# Reshaping a minibinder against HscB

The target is the co-chaperone HscB homolog from Aeromonas salmonicida: MNHFELFGLVEGFELDTRKLADTYRQLQTQFHPDRFATAPEREQLVAVQRAAQINDAYTTLKTPLRRAEYLLSLRGTDIRGEQQTLQDTSFLMQQLEWRERLADLKGEADPEGAIKDFRQEIGHDHQLLMQQLTLTLAAGDDLIAADCVRKLKFVDKLLEELERFEDSLFES

The starting design is an 80-residue minibinder: SSEDVEEMKRYAERAERALNAGDEEEFLEALVEFYRVYKRAMKKLEDSGGGDLEEYSAIQGLIPVIQSLYRREAVILMNQ

The predicted pose of the binder on its target:
């Protein structure tokens, strides 16, 4: 039984996140350890195992990139390993340019304005990658979709680093 | 110039050592410094009318090296 089946959801990248959250709460209530406090030890163990399974499935499905990675794994595509992800030289050069801009933010006369502009440019590319991921998963172009997931992980990492730099500007 | 090519090689080696040591901050710093020298070297070639074909080829030959290192970083990121 896969995570989509556990939640009574159609297998796919796009899903109803409200239904996902509501079903999670219902499953948590159904298998809460307190409901089994007086049950035989075997039933208590099954309840704990079921609760862990529900939590794992929820954390996987609620995050778009984890959901995409999981969906690809069900289809037989693994985003990990040496198989080649970043063969696109233009993506490499873009990452180097963005890393240089991040390093240079310390020297900006208006760092808050530079951060705003940089975040907007990264966010635009992030949105385009997310749109491509959605389309390629729907079309069954799983090698292209896996490449999108890998690129999105790099873009998300850069956004986290930018946020940490911005936070550092407000600390004495 | 051939000095820029040697400097780029040293930053690529520094990046590789950092990656082998698990020092991500040092890895990224070395890659940024590599990129700065790369841009400077390519600008010099452009301004000189493209002159030294051997230098151009040497610079372009370093791009796959950096790409290989970045792909190794990608494996680490995908396992997080």

The site centres on a hydrophobic patch formed by the target's Leu92, Met93, Leu96 and Phe154. Around it lie acidic Glu100 and Asp104, basic Arg99 and Lys157, and a loop carrying Leu86 and Gln87. The binder meets it with helices 2 and 3. Below, residues numbered above 80 are the target's, and the rest are the binder's unless marked otherwise.

All structures and binding effects are computed rather than measured, and may be mistaken.

## Mutant 1

The replacements are Tyr35 to Ala in helix 2 and Tyr70 to His in helix 3. Tyr35 covers Met93, Leu96, Glu97 and Glu100, while Tyr70 lies among Leu86, Leu92 and Phe154 and hydrogen-bonds to Gln95. Predicted binding is far weaker. Ala35 reaches only Leu96 and His70 loses Gln95, so reduced coverage of the site is a likely cause.

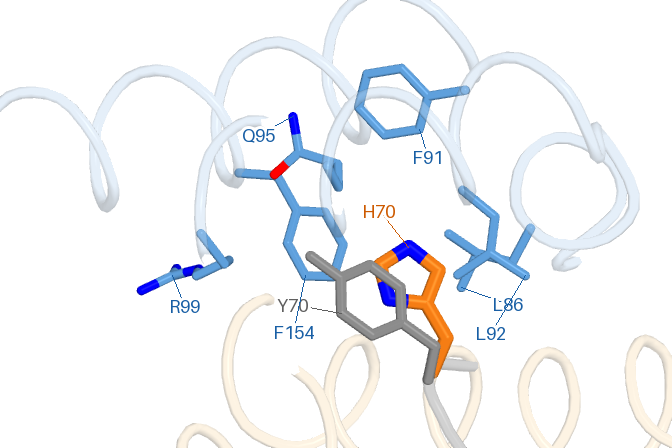
Tyr70 to His near Leu92, Gln95 and Phe154, with the old side chain gray, the new one orange and target residues blue. The close-ups each come from a single predicted structure, whose polar contacts are dashed; the discussion ignores those that don't recur across predictions.

## Mutant 2

Val32 to His alters a helix 2 contact with Arg99 and Glu100. Gln67 to Thr alters a helix 3 residue that touches Leu92 and hydrogen-bonds to the backbone of Leu86 and Gln87. The pair ranks far lower. The complex cannot be modelled reliably, so there are no contacts to explain why.

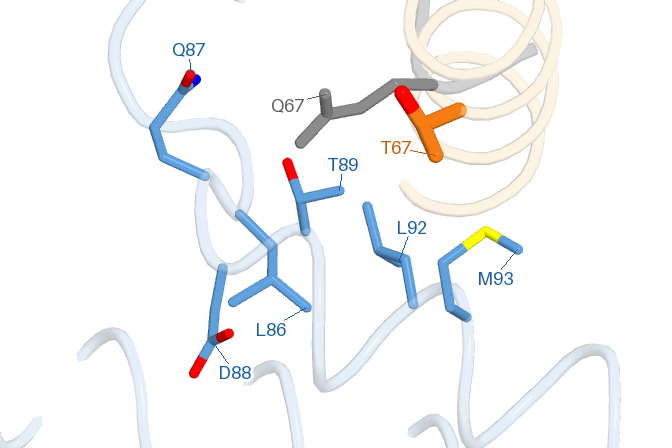
Gln67 to Thr beside Leu86, Gln87 and Leu92.

## Mutant 3

This mutant combines Leu28 to Asp, Gln67 to Leu and Glu73 to Val. Leu28, in helix 2, rests on Arg99; Gln67 holds the target loop; and Glu73, in helix 3, forms a salt bridge with Lys157. The set is predicted to be damaging. Leu67 touches Thr89 and Leu92, and Val73 meets Phe154. Asp28 pairs with Arg99 but approaches Glu161, as does Glu24, so repulsion may compound the loss of polar bonds.

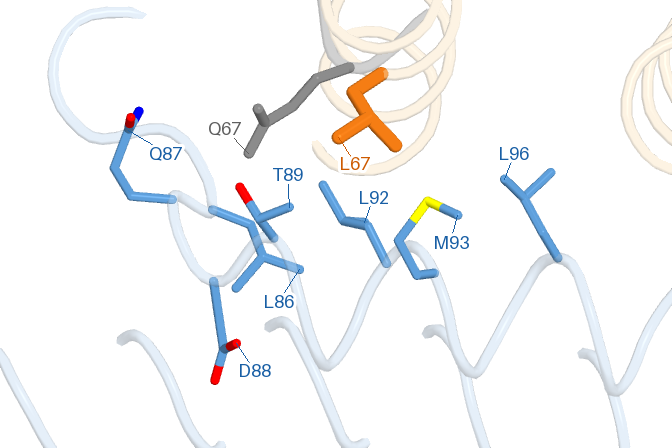
Gln67 to Leu near Gln87, Thr89 and Leu92.

## Mutant 4

Leu28 to Gln and Glu73 to Val revisit the Arg99 and Lys157 contacts, while Leu77 to Asp changes a helix 3 residue lying against Lys153 and Phe154. The ranking barely moves. Gln28 still touches Arg99, and Asp77 takes over the salt bridge to Lys157, plausibly compensating for Glu73.

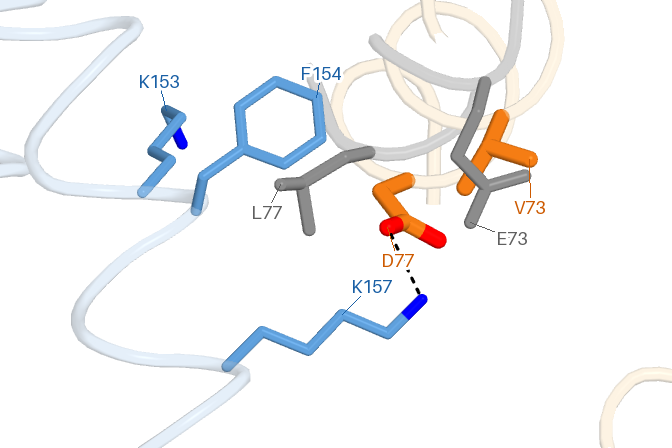
Leu77 to Asp and Glu73 to Val facing Lys153, Phe154 and Lys157.

## Mutant 5

Glu55 to Leu and Ile63 to Val both fall in helix 3, where Glu55 has no persistent target contact and Ile63 touches Met93. They are predicted to be tolerated, without gain. Val63 still reaches Met93, suggesting that the missing methyl group matters little.

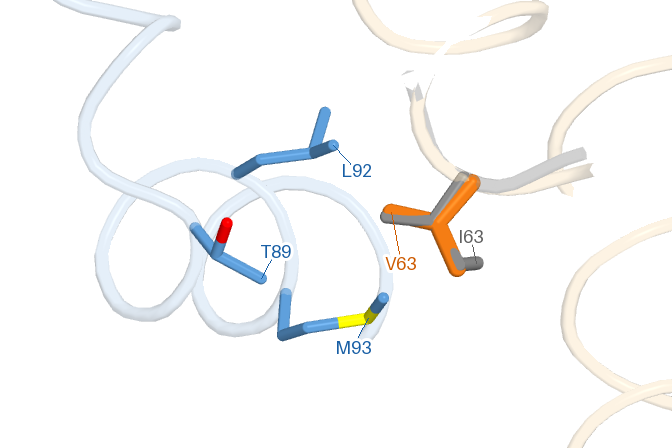
Ile63 to Val beside Thr89, Leu92 and Met93.

## Mutant 6

Ala74 to Phe and Leu77 to Val change two helix 3 neighbours of Phe154. Predicted binding is about the same. Phe74 spans Leu86, Arg150 and Phe154, whereas Val77 only grazes Lys157, so packing gained at one position may offset packing lost at the other.

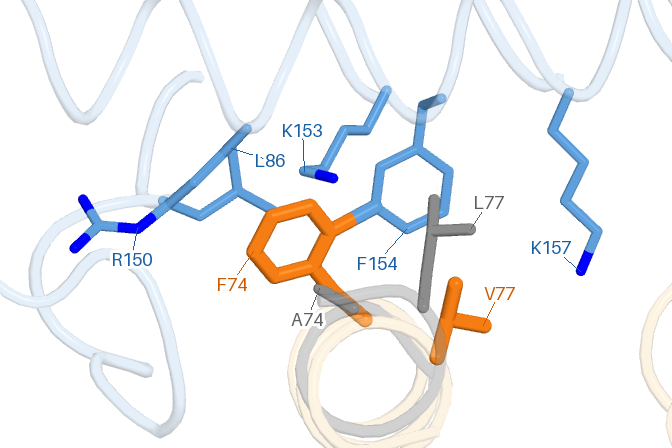
Ala74 to Phe and Leu77 to Val near Leu86, Arg150 and Phe154.

## Mutant 7

Helix 3 receives Leu53 to Glu, Ile66 to Leu and Val75 to Tyr. Of the old residues, only Ile66 consistently touches the target, at Leu92. The mutant ranks roughly level with the start. Tyr75 reaches Gly81 and Glu82, but Leu66 makes only glancing contacts and Gln67 loses its backbone hydrogen bonds, perhaps an even trade.

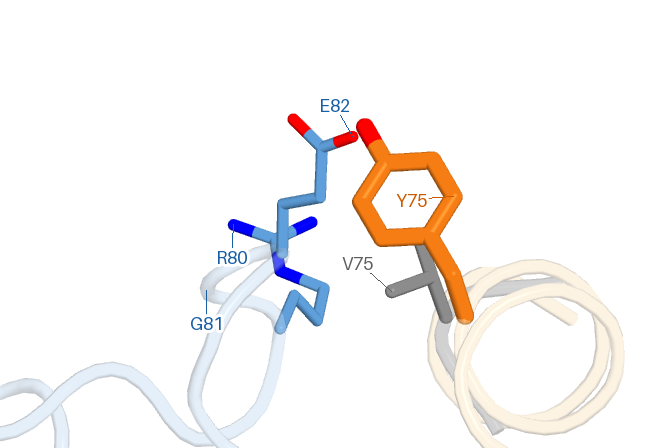
Val75 to Tyr beside the target's Arg80, Gly81 and Glu82.

## Mutant 8

Gln67 to Leu and Tyr70 to Phe replace the side chains that hydrogen-bond to the target loop and Gln95. The result ranks lower. Leu67 meets Thr89 and Leu92, and Phe70 contacts Leu92, Gln95, Leu96 and Phe154. This particular packing apparently does not repay the lost bonds.

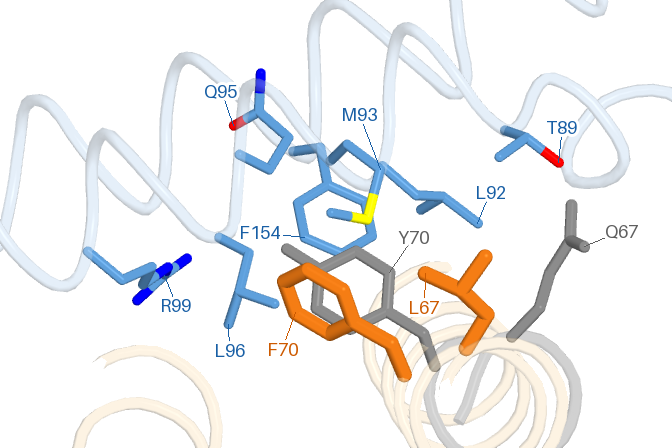
Tyr70 to Phe and Gln67 to Leu around Thr89, Leu92 and Gln95.

## Mutant 9

Here we have Tyr35 to Leu, Ile63 to Tyr and Val75 to His. Tyr35 stretches from Met93 to Glu100, Ile63 touches Met93, and Val75 has no regular partner. Together they are predicted to be very damaging. Tyr63 keeps Met93 and His75 bonds to the Gly81 backbone, but Leu35 loses Met93 and Glu100. As in mutant 1, the broad ring at 35 may be missed, though neither mutant isolates it.

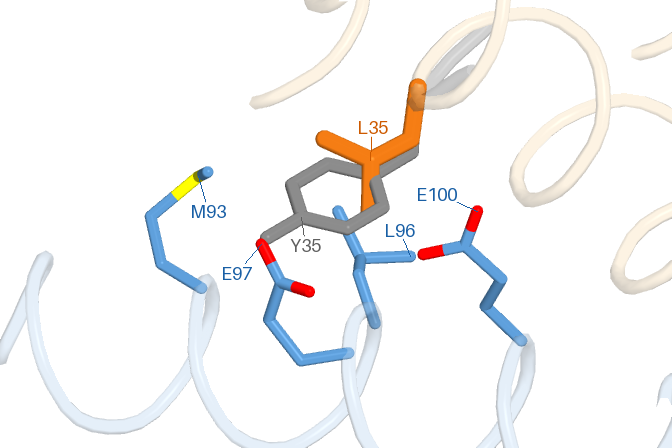
Tyr35 to Leu against Met93, Leu96, Glu97 and Glu100.

## Mutant 10

Val32 to Trp and Lys39 to Ala act on helix 2, where Val32 sits against Arg99 and Glu100 and Lys39 forms a salt bridge with Glu100. Predicted binding is much weaker, and no dependable binding geometry emerges. Crowding at 32 and the lost charge are both possible causes.

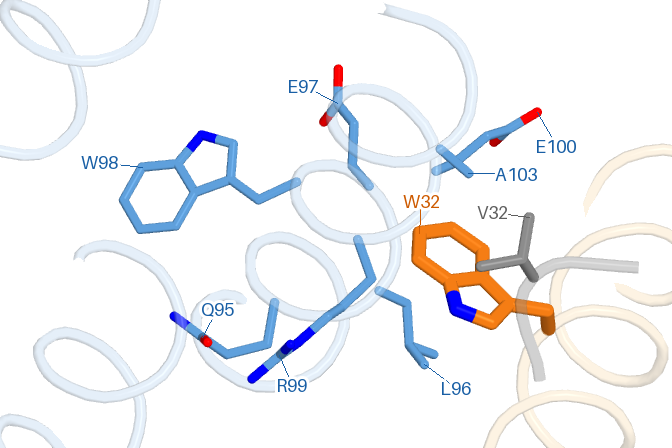
Val32 to Trp near Arg99, Glu100 and Ala103.

## Mutant 11

Glu73 to Tyr replaces a salt-bridge partner of Lys157, and Leu77 to Ile reshapes the contact with Lys153 and Phe154. This pair ranks higher and becomes the best design so far. Both new residues touch Phe154, and Ile77 also meets Lys157. Covering the target's aromatic ring may be worth more than the salt bridge, especially as Glu24 still pairs with Lys157.

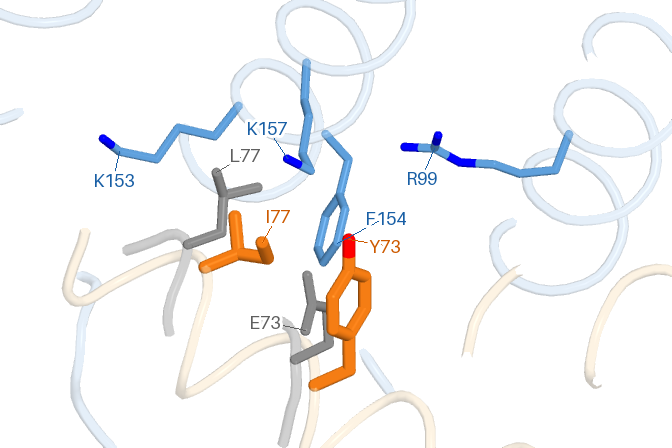
Leu77 to Ile and Glu73 to Tyr around Phe154 and Lys157.

## Mutant 12

On that new background, Ile63 to Leu and Tyr73 to Lys alter contacts with Met93 and Phe154, respectively. Predicted binding weakens. Leu63 only brushes Met93, while Lys73 gives up Phe154 and puts a positive charge near Lys157, which probably repels it.

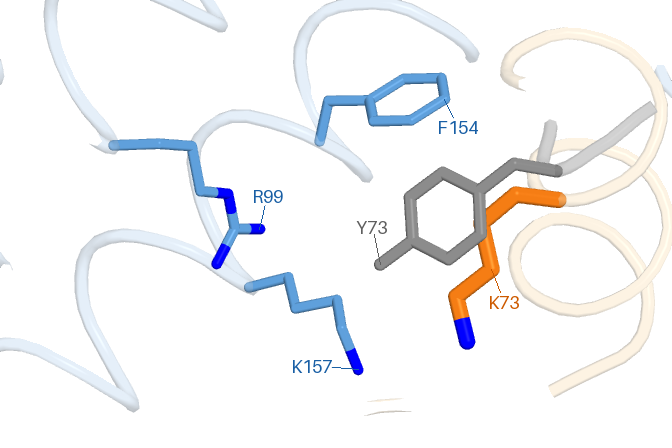
Tyr73 to Lys near Arg99, Phe154 and Lys157.

## Mutant 13

Next come Ile63 to Val, Gln67 to Phe and Tyr70 to Leu. In the best design so far, Ile63 touches Met93, Gln67 hydrogen-bonds to the loop backbone and Thr89, and Tyr70 bonds to Gln95. The combination is predicted to be advantageous and is carried forward.

Val63 hardly reaches Met93, but Phe67 covers Thr89, Leu92 and Met93, and Leu70 sits on Leu92 and Leu96. A closer hydrophobic fit seems to outweigh the hydrogen bonds. Mutant 8 has leucine and phenylalanine the other way round, which suggests that ring placement matters, although the designs also differ elsewhere.

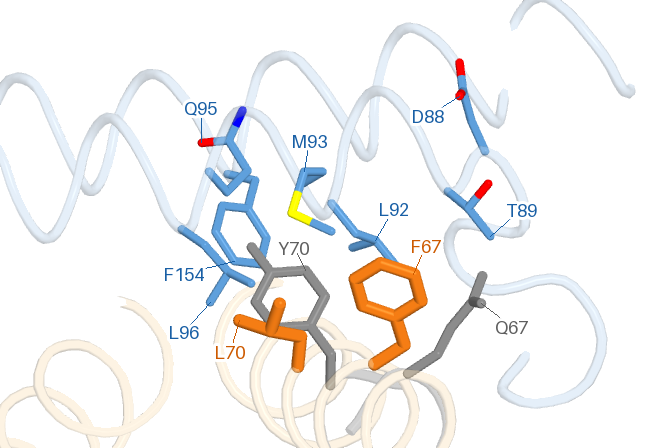
Gln67 to Phe and Tyr70 to Leu over Thr89, Leu92, Met93 and Leu96.

## Mutant 14

Ile77 to Leu and Met78 to Ala lie near the end of helix 3. Ile77 touches Phe154 and Lys157, and Met78 touches Arg150 and Lys153. The mutant ranks slightly higher, and both replacements are kept. Leu77 adds Lys153, while Ala78 meets the target's Ile79 and Arg80. The smaller side chain may let the helix end settle against that loop.

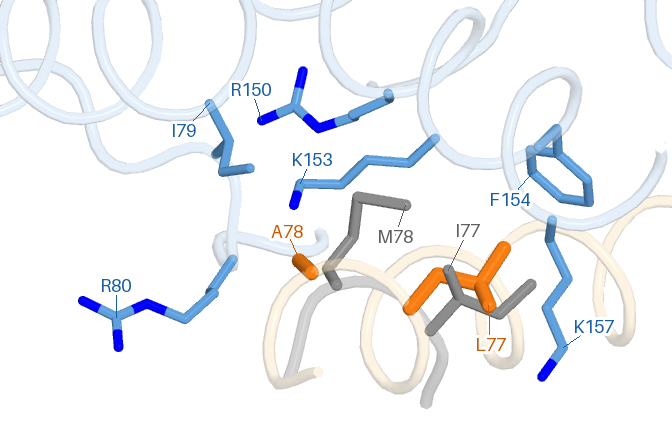
Met78 to Ala and Ile77 to Leu near the target's Ile79, Arg80, Lys153 and Phe154.

## Mutant 15

Ser68 to Asn changes a helix 3 residue with no lasting target contact, and Leu70 to Tyr changes one now resting on Leu92, Leu96 and Phe154. Predicted binding is far weaker. Asn68 skims Gln84, and Tyr70 keeps those partners and adds Gln95, so the new contacts do not explain the drop. Elsewhere Tyr38 loses Met93 and Ile66 loses Leu96, hinting that rings at both 67 and 70 may unseat the binder.

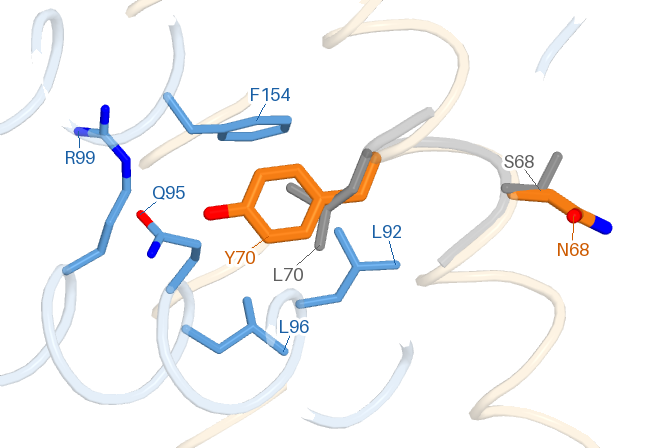
Leu70 to Tyr and Ser68 to Asn, shown with Leu92, Gln95, Leu96 and Phe154.

## Mutant 16

The replacements are Val32 to Glu, Arg36 to His and Phe67 to Asn. Val32 touches Arg99 and Glu100, its helix 2 neighbour Arg36 forms salt bridges with Glu100 and Asp104, and Phe67 covers Thr89, Leu92 and Met93. The mutant ranks far lower. Glu32 approaches the like-charged Glu161, His36 makes neither salt bridge, and Asn67 retains only Leu92. Any of these could contribute.

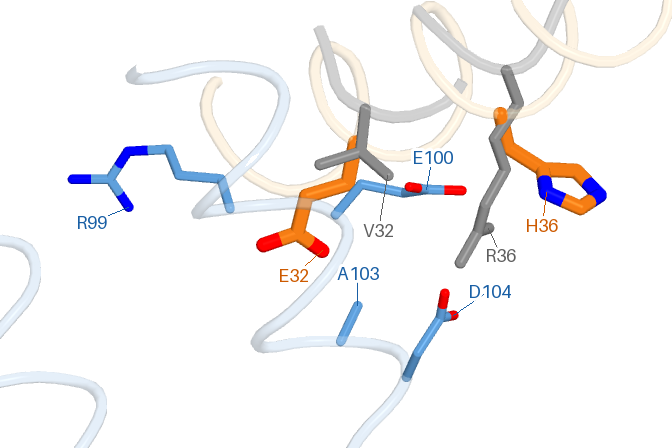
Val32 to Glu and Arg36 to His facing Arg99, Glu100 and Asp104.

## The final design and what the target wants

Mutant 14 is the best overall, ranking far higher than the start. It carries Ile63 to Val, Gln67 to Phe, Tyr70 to Leu, Glu73 to Tyr and Met78 to Ala, with Leu77 restored, and its interface is predicted with confidence.

Its sequence is: SSEDVEEMKRYAERAERALNAGDEEEFLEALVEFYRVYKRAMKKLEDSGGGDLEEYSAIQGLVPVIFSLLRRYAVILANQ

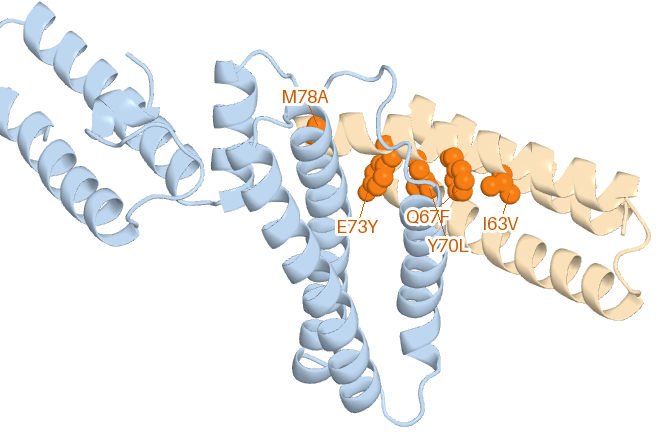
The final complex, with the target pale blue, the binder pale orange and side chains that differ from the start as orange spheres.

On helix 3, the predictions favor shaped hydrophobic packing: Phe67 over Leu92 and Met93, the smaller Leu70 beside it on Leu96, and Tyr73 and Leu77 around Phe154. A small residue suits position 78, and valine suffices at 63.

On helix 2, they favor the starting residues: broad Tyr35 across Met93 and Leu96, compact Val32, and positive Arg36 and Lys39 facing the acidic patch of Glu100 and Asp104.

Lower-ranking designs shrink residue 35, enlarge 32, put a short polar residue at 67, pair Tyr70 with Phe67, or add like charge near Lys157 or Glu161. These are the features to avoid, though each is inferred from replacements made in combination.